How does a small helical protein hold on to a surface where acidic side chains, exposed backbone and a few greasy groups lie side by side? Burying the greasy groups is favorable, but each polar group that loses its water needs a new partner. That is the problem posed by this site on a bacterial 2Fe-2S ferredoxin.

The target's sequence: MAKVTYITPSGNEVVVEDAIGNLMEIAREYDVEGIEGACSGCCSCATCHVRVKAEWLDKTGRATEAEQDLIDLESGTDERSRLSCQIEMSDELDGLVVEVAPF

The starting binder, 78 residues long: SMELYRTRRRFIETSEKYLRLTAEGKASEEVIREHKREMKEVNDKLAAMPGQAARNLRFEVAGMRMYILAEMRAKINQ

Folding the sequences together gives this model.
Amino acid sequence: MAKVTYITPSGNEVVVEDAIGNLMEIAREYDVEGIEGACSGCCSCATCHVRVKAEWLDKTGRATEAEQDLIDLESGTDERSRLSCQIEMSDELDGLVVEVAPF
Amino acid sequence: SMELYRTRRRFIETSEKYLRLTAEGKASEEVIREHKREMKEVNDKLAAMPGQAARNLRFEVAGMRMYILAEMRAKINQ
Repeated sequence: MAKVTYITPSGNEVVVEDAIGNLMEIAREYDVEGIEGACSGCCSCATCHVRVKAEWLDKTGRATEAEQDLIDLESGTDERSRLSCQIEMSDELDGLVVEVAPF
Repeated sequence: SMELYRTRRRFIETSEKYLRLTAEGKASEEVIREHKREMKEVNDKLAAMPGQAARNLRFEVAGMRMYILAEMRAKINQ
């Protein structure tokens, strides 16, 4: 079982104790503010943009070229930026905290 | 709005420009860089506009930009 915490654009925290699936699917199930998922995880839009805290970047893996291209299109992105549909929750990610970036 | 209309025209013209360059065998890392910059400028203008029509066009821009990048990279790697 793995826990993930979303920090919403308004500064609230949404904690999911038994997170299963990718971070976009989880966020939509729990109505996390700011994650729309307009392309349903097809990696063709950035409406599921999150920032991964530096301590987690080695464990989440790195963005692919296609994911990075979508991230690069948007302003306000940095080295922490990922698309939440591309991060699958797992026991190795227990305690993960992500910051939701508004689209 | 006139600004949305003009930005849509710029999007179309930019798309046509880079598709044509790709078809002419002129894709290169420099052309990719210019394409990325021009589409980002289009997207930034749309992001500053209110309303669902501008938001929907941002999705079109993202999709077309991704398509053109893939086409250019395929040509470079031939």

All structures and outcomes here are computed predictions, not measurements. Each step makes one or two swaps in the best design so far, called the reference. The binder meets the target with its second and third helices.

What happens with R55I, on the binder's third helix? The variant is expected to be a weaker binder, so the start remains the reference. Isoleucine still rests against the target's F103, but it cannot make arginine's salt bridge to target E36, which may be the cost.

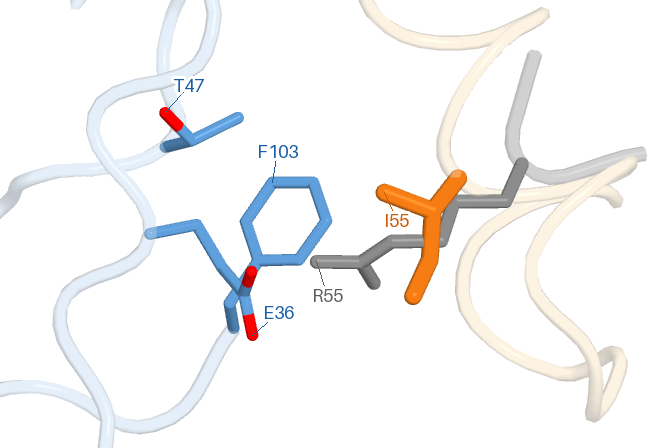
R55I, with the old side chain in gray, the new one in orange, and target E36, T47 and F103 in blue. Throughout, dashed lines are the polar contacts of just the one model drawn; the text counts only contacts that most of the models share.

How does R65Y fare, further along that helix? It outperforms the start in silico and becomes the reference. Both side chains hydrogen-bond to the backbone of target D69 and lie against target L73, but tyrosine also packs against D69. Its ring plausibly covers this patch better than a flexible, charged chain. Elsewhere, binder K36 gains a salt bridge to target D72, while binder K40 loses a backbone hydrogen bond.

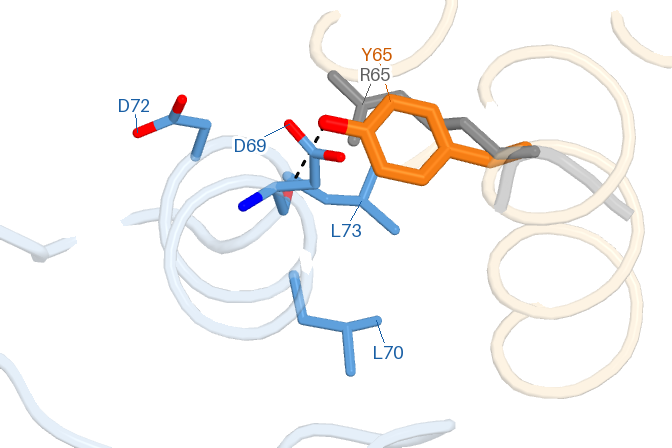
R65Y beside target D69, L70, D72 and L73.

What about E38R in the second helix together with G63M in the third? Predicted binding is about the same, and neither is kept. Binder position 38 has no steady contact before or after, and the new methionine only grazes target S44.

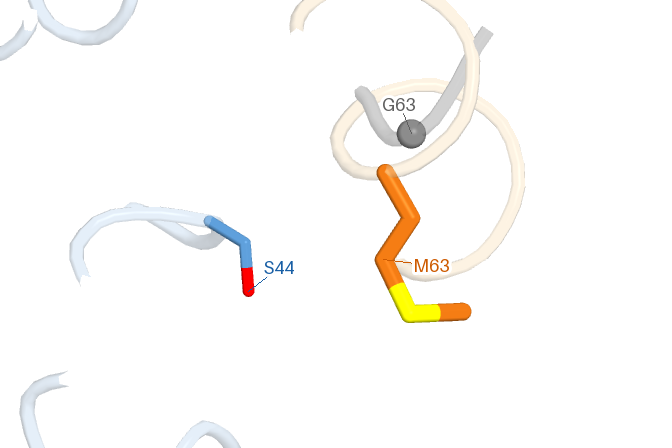
G63M near target S44.

What does K36Y do in the second helix? It is expected to hurt badly and is dropped. The lysine forms salt bridges with target D69 and D72, which a neutral ring cannot replace. The variant cannot be placed reliably on the target, so what the tyrosine touches is unknown.

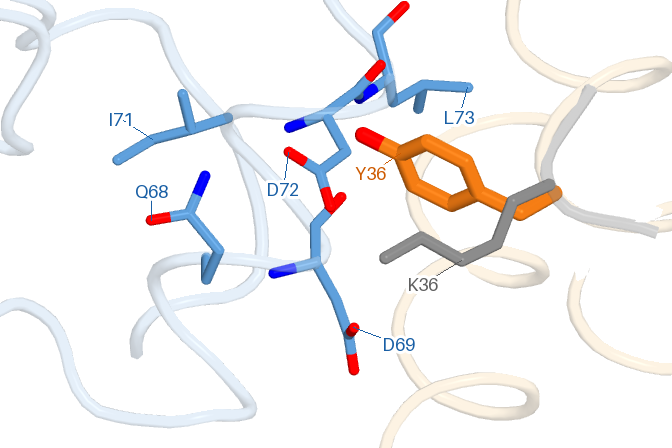
K36Y laid onto the earlier design's pose, with target Q68, D69, I71, D72 and L73.

And M66Q, in the third helix? It comes out level in silico, so methionine stays. Methionine touches target A66, D69 and L70, whereas glutamine keeps only L70, and two other binder contacts lapse. These losses do not explain the unchanged outcome.

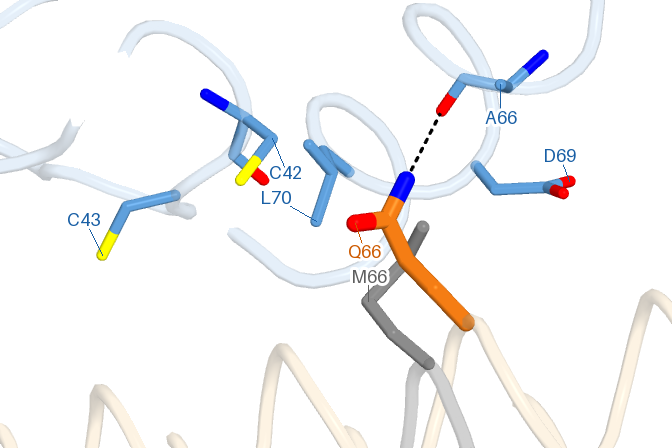
M66Q among target C42, C43, A66, D69 and L70.

What if G63M comes paired with its third-helix neighbor A62Q? This design is expected to be a stronger binder, and both swaps enter the reference. Alanine only brushes the target. Glutamine reaches across to target L70, L73 and F103, and hydrogen-bonds to target E74 and the backbone of A46, so its amide finds partners as it fills space.

Where glycine made no steady contact, binder M63 now sits against target C39 and S44, with a backbone-to-backbone hydrogen bond to S44. Binder K40 also gains bonds to the backbone of target D72 and L73, though binder K36 loses its bridge to D72. Since G63M made little difference alongside E38R, glutamine may be the key, but it is never tested alone.

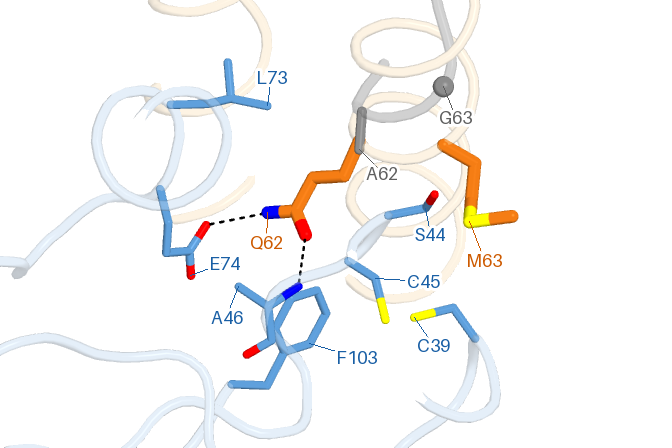
A62Q and G63M with target C39, S44, C45, A46, L73, E74 and F103.

How do M39L in the second helix and R58E in the third do together? They underperform by a wide margin in silico and are discarded. Either residue at binder position 39 just skims target L73. At 58, arginine pairs with target E74 and leans on F103, while glutamate makes no steady contact. Reversing a charge beside an acidic surface is the likelier culprit, though the pair leaves that unproven.

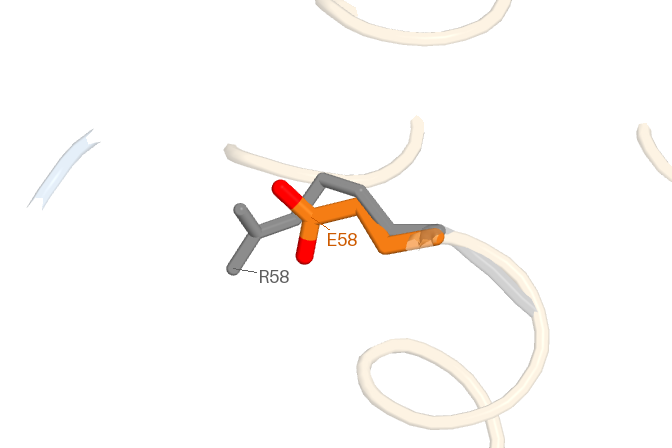
R58E, with the old binder laid onto the new pose and no target residue close enough to draw.

What comes of K36F, back on the second helix? A much weaker binder is expected, and lysine stays. Phenylalanine finds packing against target D72 and L73 but gives up the salt bridge to D69. With two aromatic replacements faring poorly, this position appears to need its positive charge.

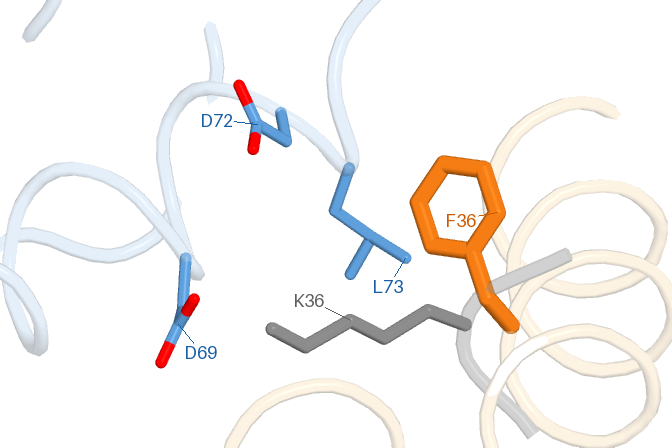
K36F beside target D69, D72 and L73.

What is the effect of F59I, in the third helix? The swap is expected to help and is carried forward. Phenylalanine contacts target A38, C45 and F103; isoleucine keeps A38 and F103 and trades C45 for T47. A compact, branched side chain may fit these target loops better than a broad ring.

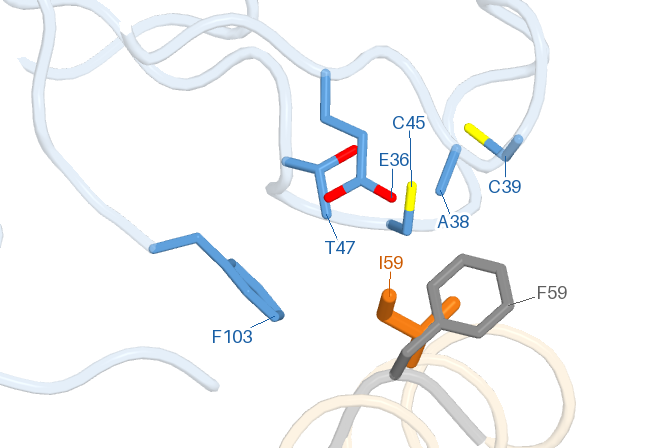
F59I among target E36, A38, C39, C45, T47 and F103.

Where do Q62F and R73H, both on the third helix, take the design? It underperforms heavily in silico, leaving the reference as it is. Phenylalanine packs widely but cannot make glutamine's hydrogen bonds to target A46 and E74. Histidine hardly reaches target E65 and D69, both of which arginine holds in salt bridges. Each swap removes polar contacts, and this step cannot divide the blame.

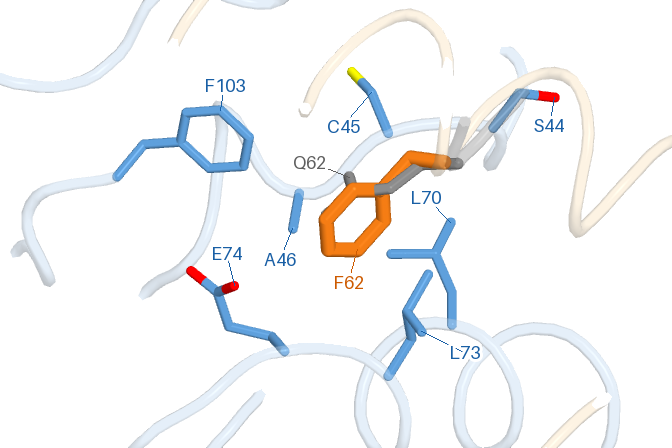
Q62F with target S44, C45, A46, L70, L73, E74 and F103.

How about Y65K on the same helix? It is expected to hurt considerably and is set aside. Lysine retains the hydrogen bond to target D69's backbone and the contact with L73, so its own contacts do not explain the drop. A slim, charged chain may cover the leucine poorly, and binder K40 and D44 also lose hydrogen bonds.

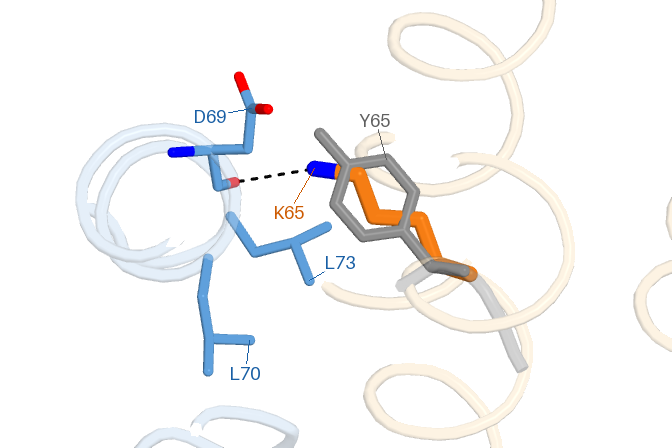
Y65K beside target D69, L70 and L73.

What does R58Q do on its own? The result is expected to be a weaker binder, so arginine remains. Glutamine preserves the packing against target F103 but loses the salt bridge to target E74, and binder N43 loses its hydrogen bond to that same glutamate. Packing alone seems insufficient here.

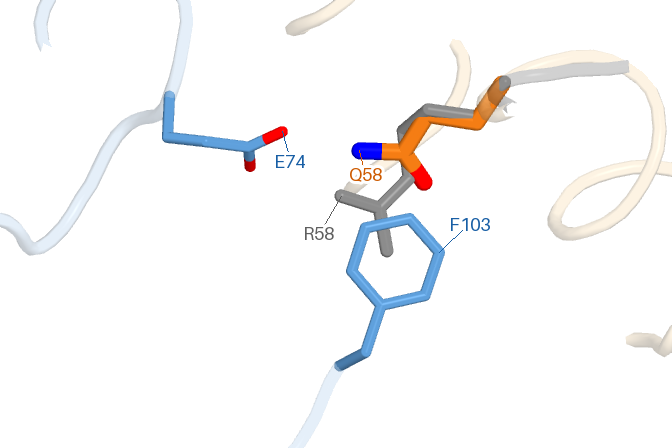
R58Q with target E74 and F103.

And R58D at that position? It underperforms in silico and is not kept. Aspartate puts a negative charge close to target E74, probably turning attraction into repulsion. Binder N43 again loses its bond to E74, and binder I59 and Q62 lose contact with target F103.

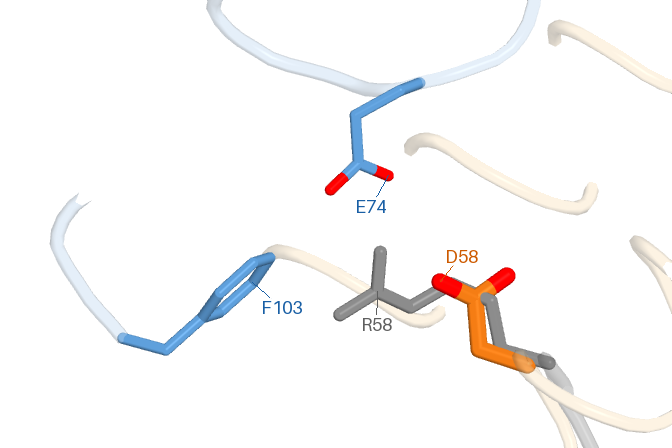
R58D with target E74 and F103.

What follows when R58K is combined with K40T in the second helix? The pair is expected to hurt, and the reference stands. Lysine at 58 keeps arginine's contacts with target E74 and F103. The short threonine, however, loses binder K40's hydrogen bonds to the backbone of target D72, L73 and E74. Backbone carbonyls at the end of a helix suit a lysine's charged tip, so K40T is the more plausible cause, although it is not isolated.

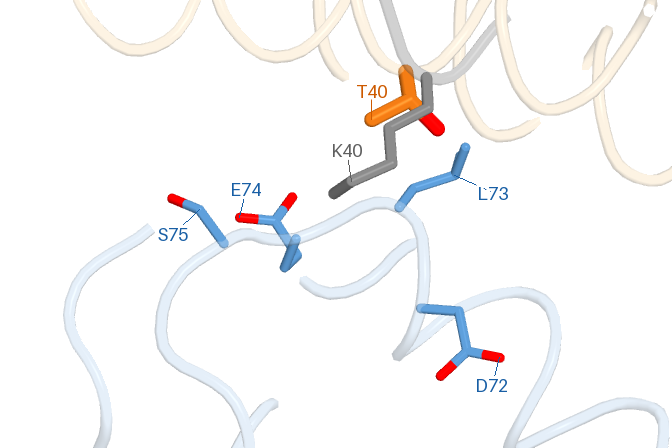
K40T beside target D72, L73, E74 and S75.

How does Y65L compare? It ties with the reference in silico, and tyrosine is retained. Leucine gives up the hydrogen bond to target D69's backbone but still covers target L73. Arginine and lysine both make that bond yet trail tyrosine, which suggests that uncharged, hydrophobic bulk matters more here.

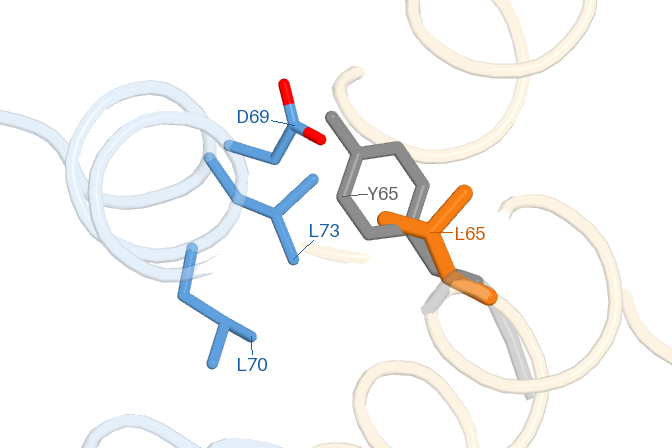
Y65L beside target D69, L70 and L73.

What happens with R55P, in the third helix? Little change in binding is expected, and the swap is not adopted. Like isoleucine earlier, proline touches target F103 and loses the salt bridge to E36. That bridge therefore seems dispensable in some settings. The contacts do not explain why the two swaps differ, and they were made in different references.

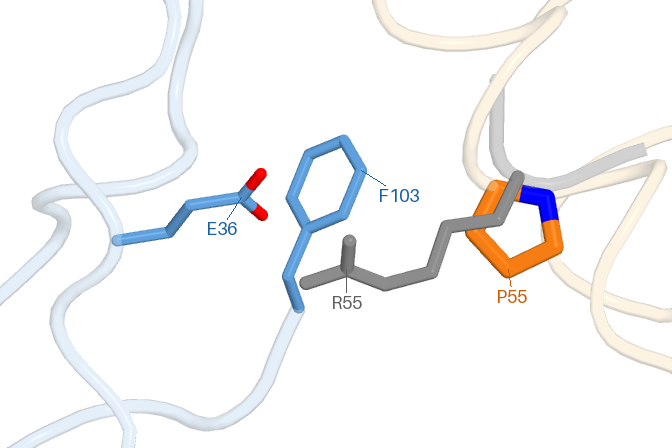
R55P near target E36 and F103.

And R73M, further along the same helix? It performs about equally in silico, so the reference is unchanged. Methionine scarcely meets target E65 and D69, and arginine's salt bridges to them are gone. Those bridges may add little, which points to Q62F as the likelier problem in its pairing with R73H.

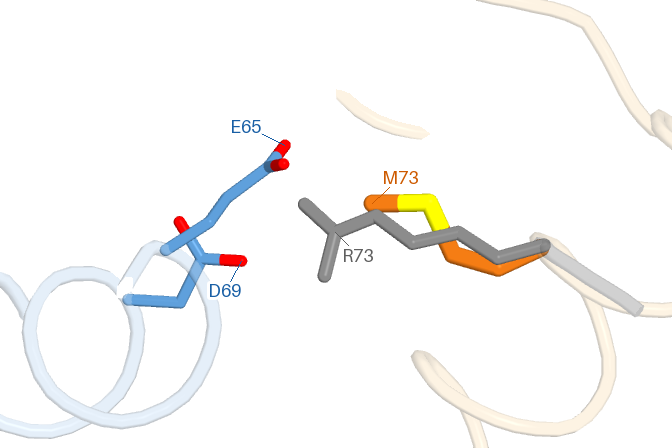
R73M near target E65 and D69.

The best design overall carries F59I, A62Q, G63M and R65Y. It is expected to be a much stronger binder than the start, and its interface is predicted with confidence.

Its sequence: SMELYRTRRRFIETSEKYLRLTAEGKASEEVIREHKREMKEVNDKLAAMPGQAARNLRIEVQMMYMYILAEMRAKINQ

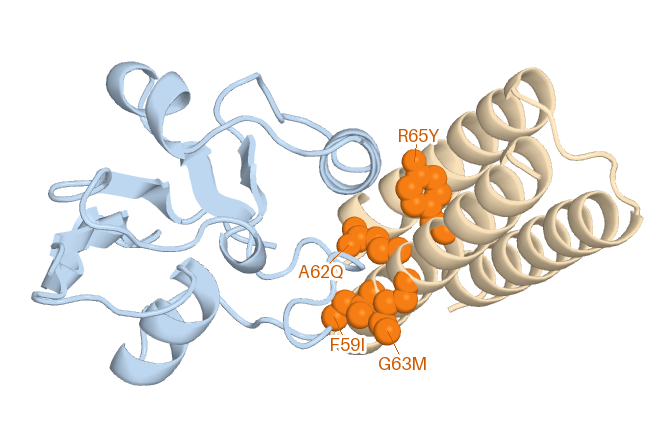
The final complex, with the target in pale blue, the binder in pale orange and the side chains that differ from the start as orange spheres.

For this target, the predictions favor positive charges in particular places: binder K36 against target D69, binder R58 against target E74 and, less certainly, binder K40 against the target backbone from D72 to E74. Binder N43 and D44 add hydrogen bonds nearby, though neither is varied.

Alongside those charges, they favor closely fitted packing. That means a branched hydrophobe at binder position 59, and tyrosine or leucine at 65 over target L73. It also means a glutamine at 62 that both packs and hydrogen-bonds, accompanied by methionine at 63. Binder positions 66 and 73 each tolerate a change of chemistry, while 55 accepts proline but fares worse with isoleucine.

The predictions argue against aromatic rings at binder position 36, neutral or acidic residues at 58, and a positive charge at 65, however acidic the target looks. They probably also disfavor a short side chain at 40, or a ring at 62 that fills the space but leaves the target's polar groups without partners.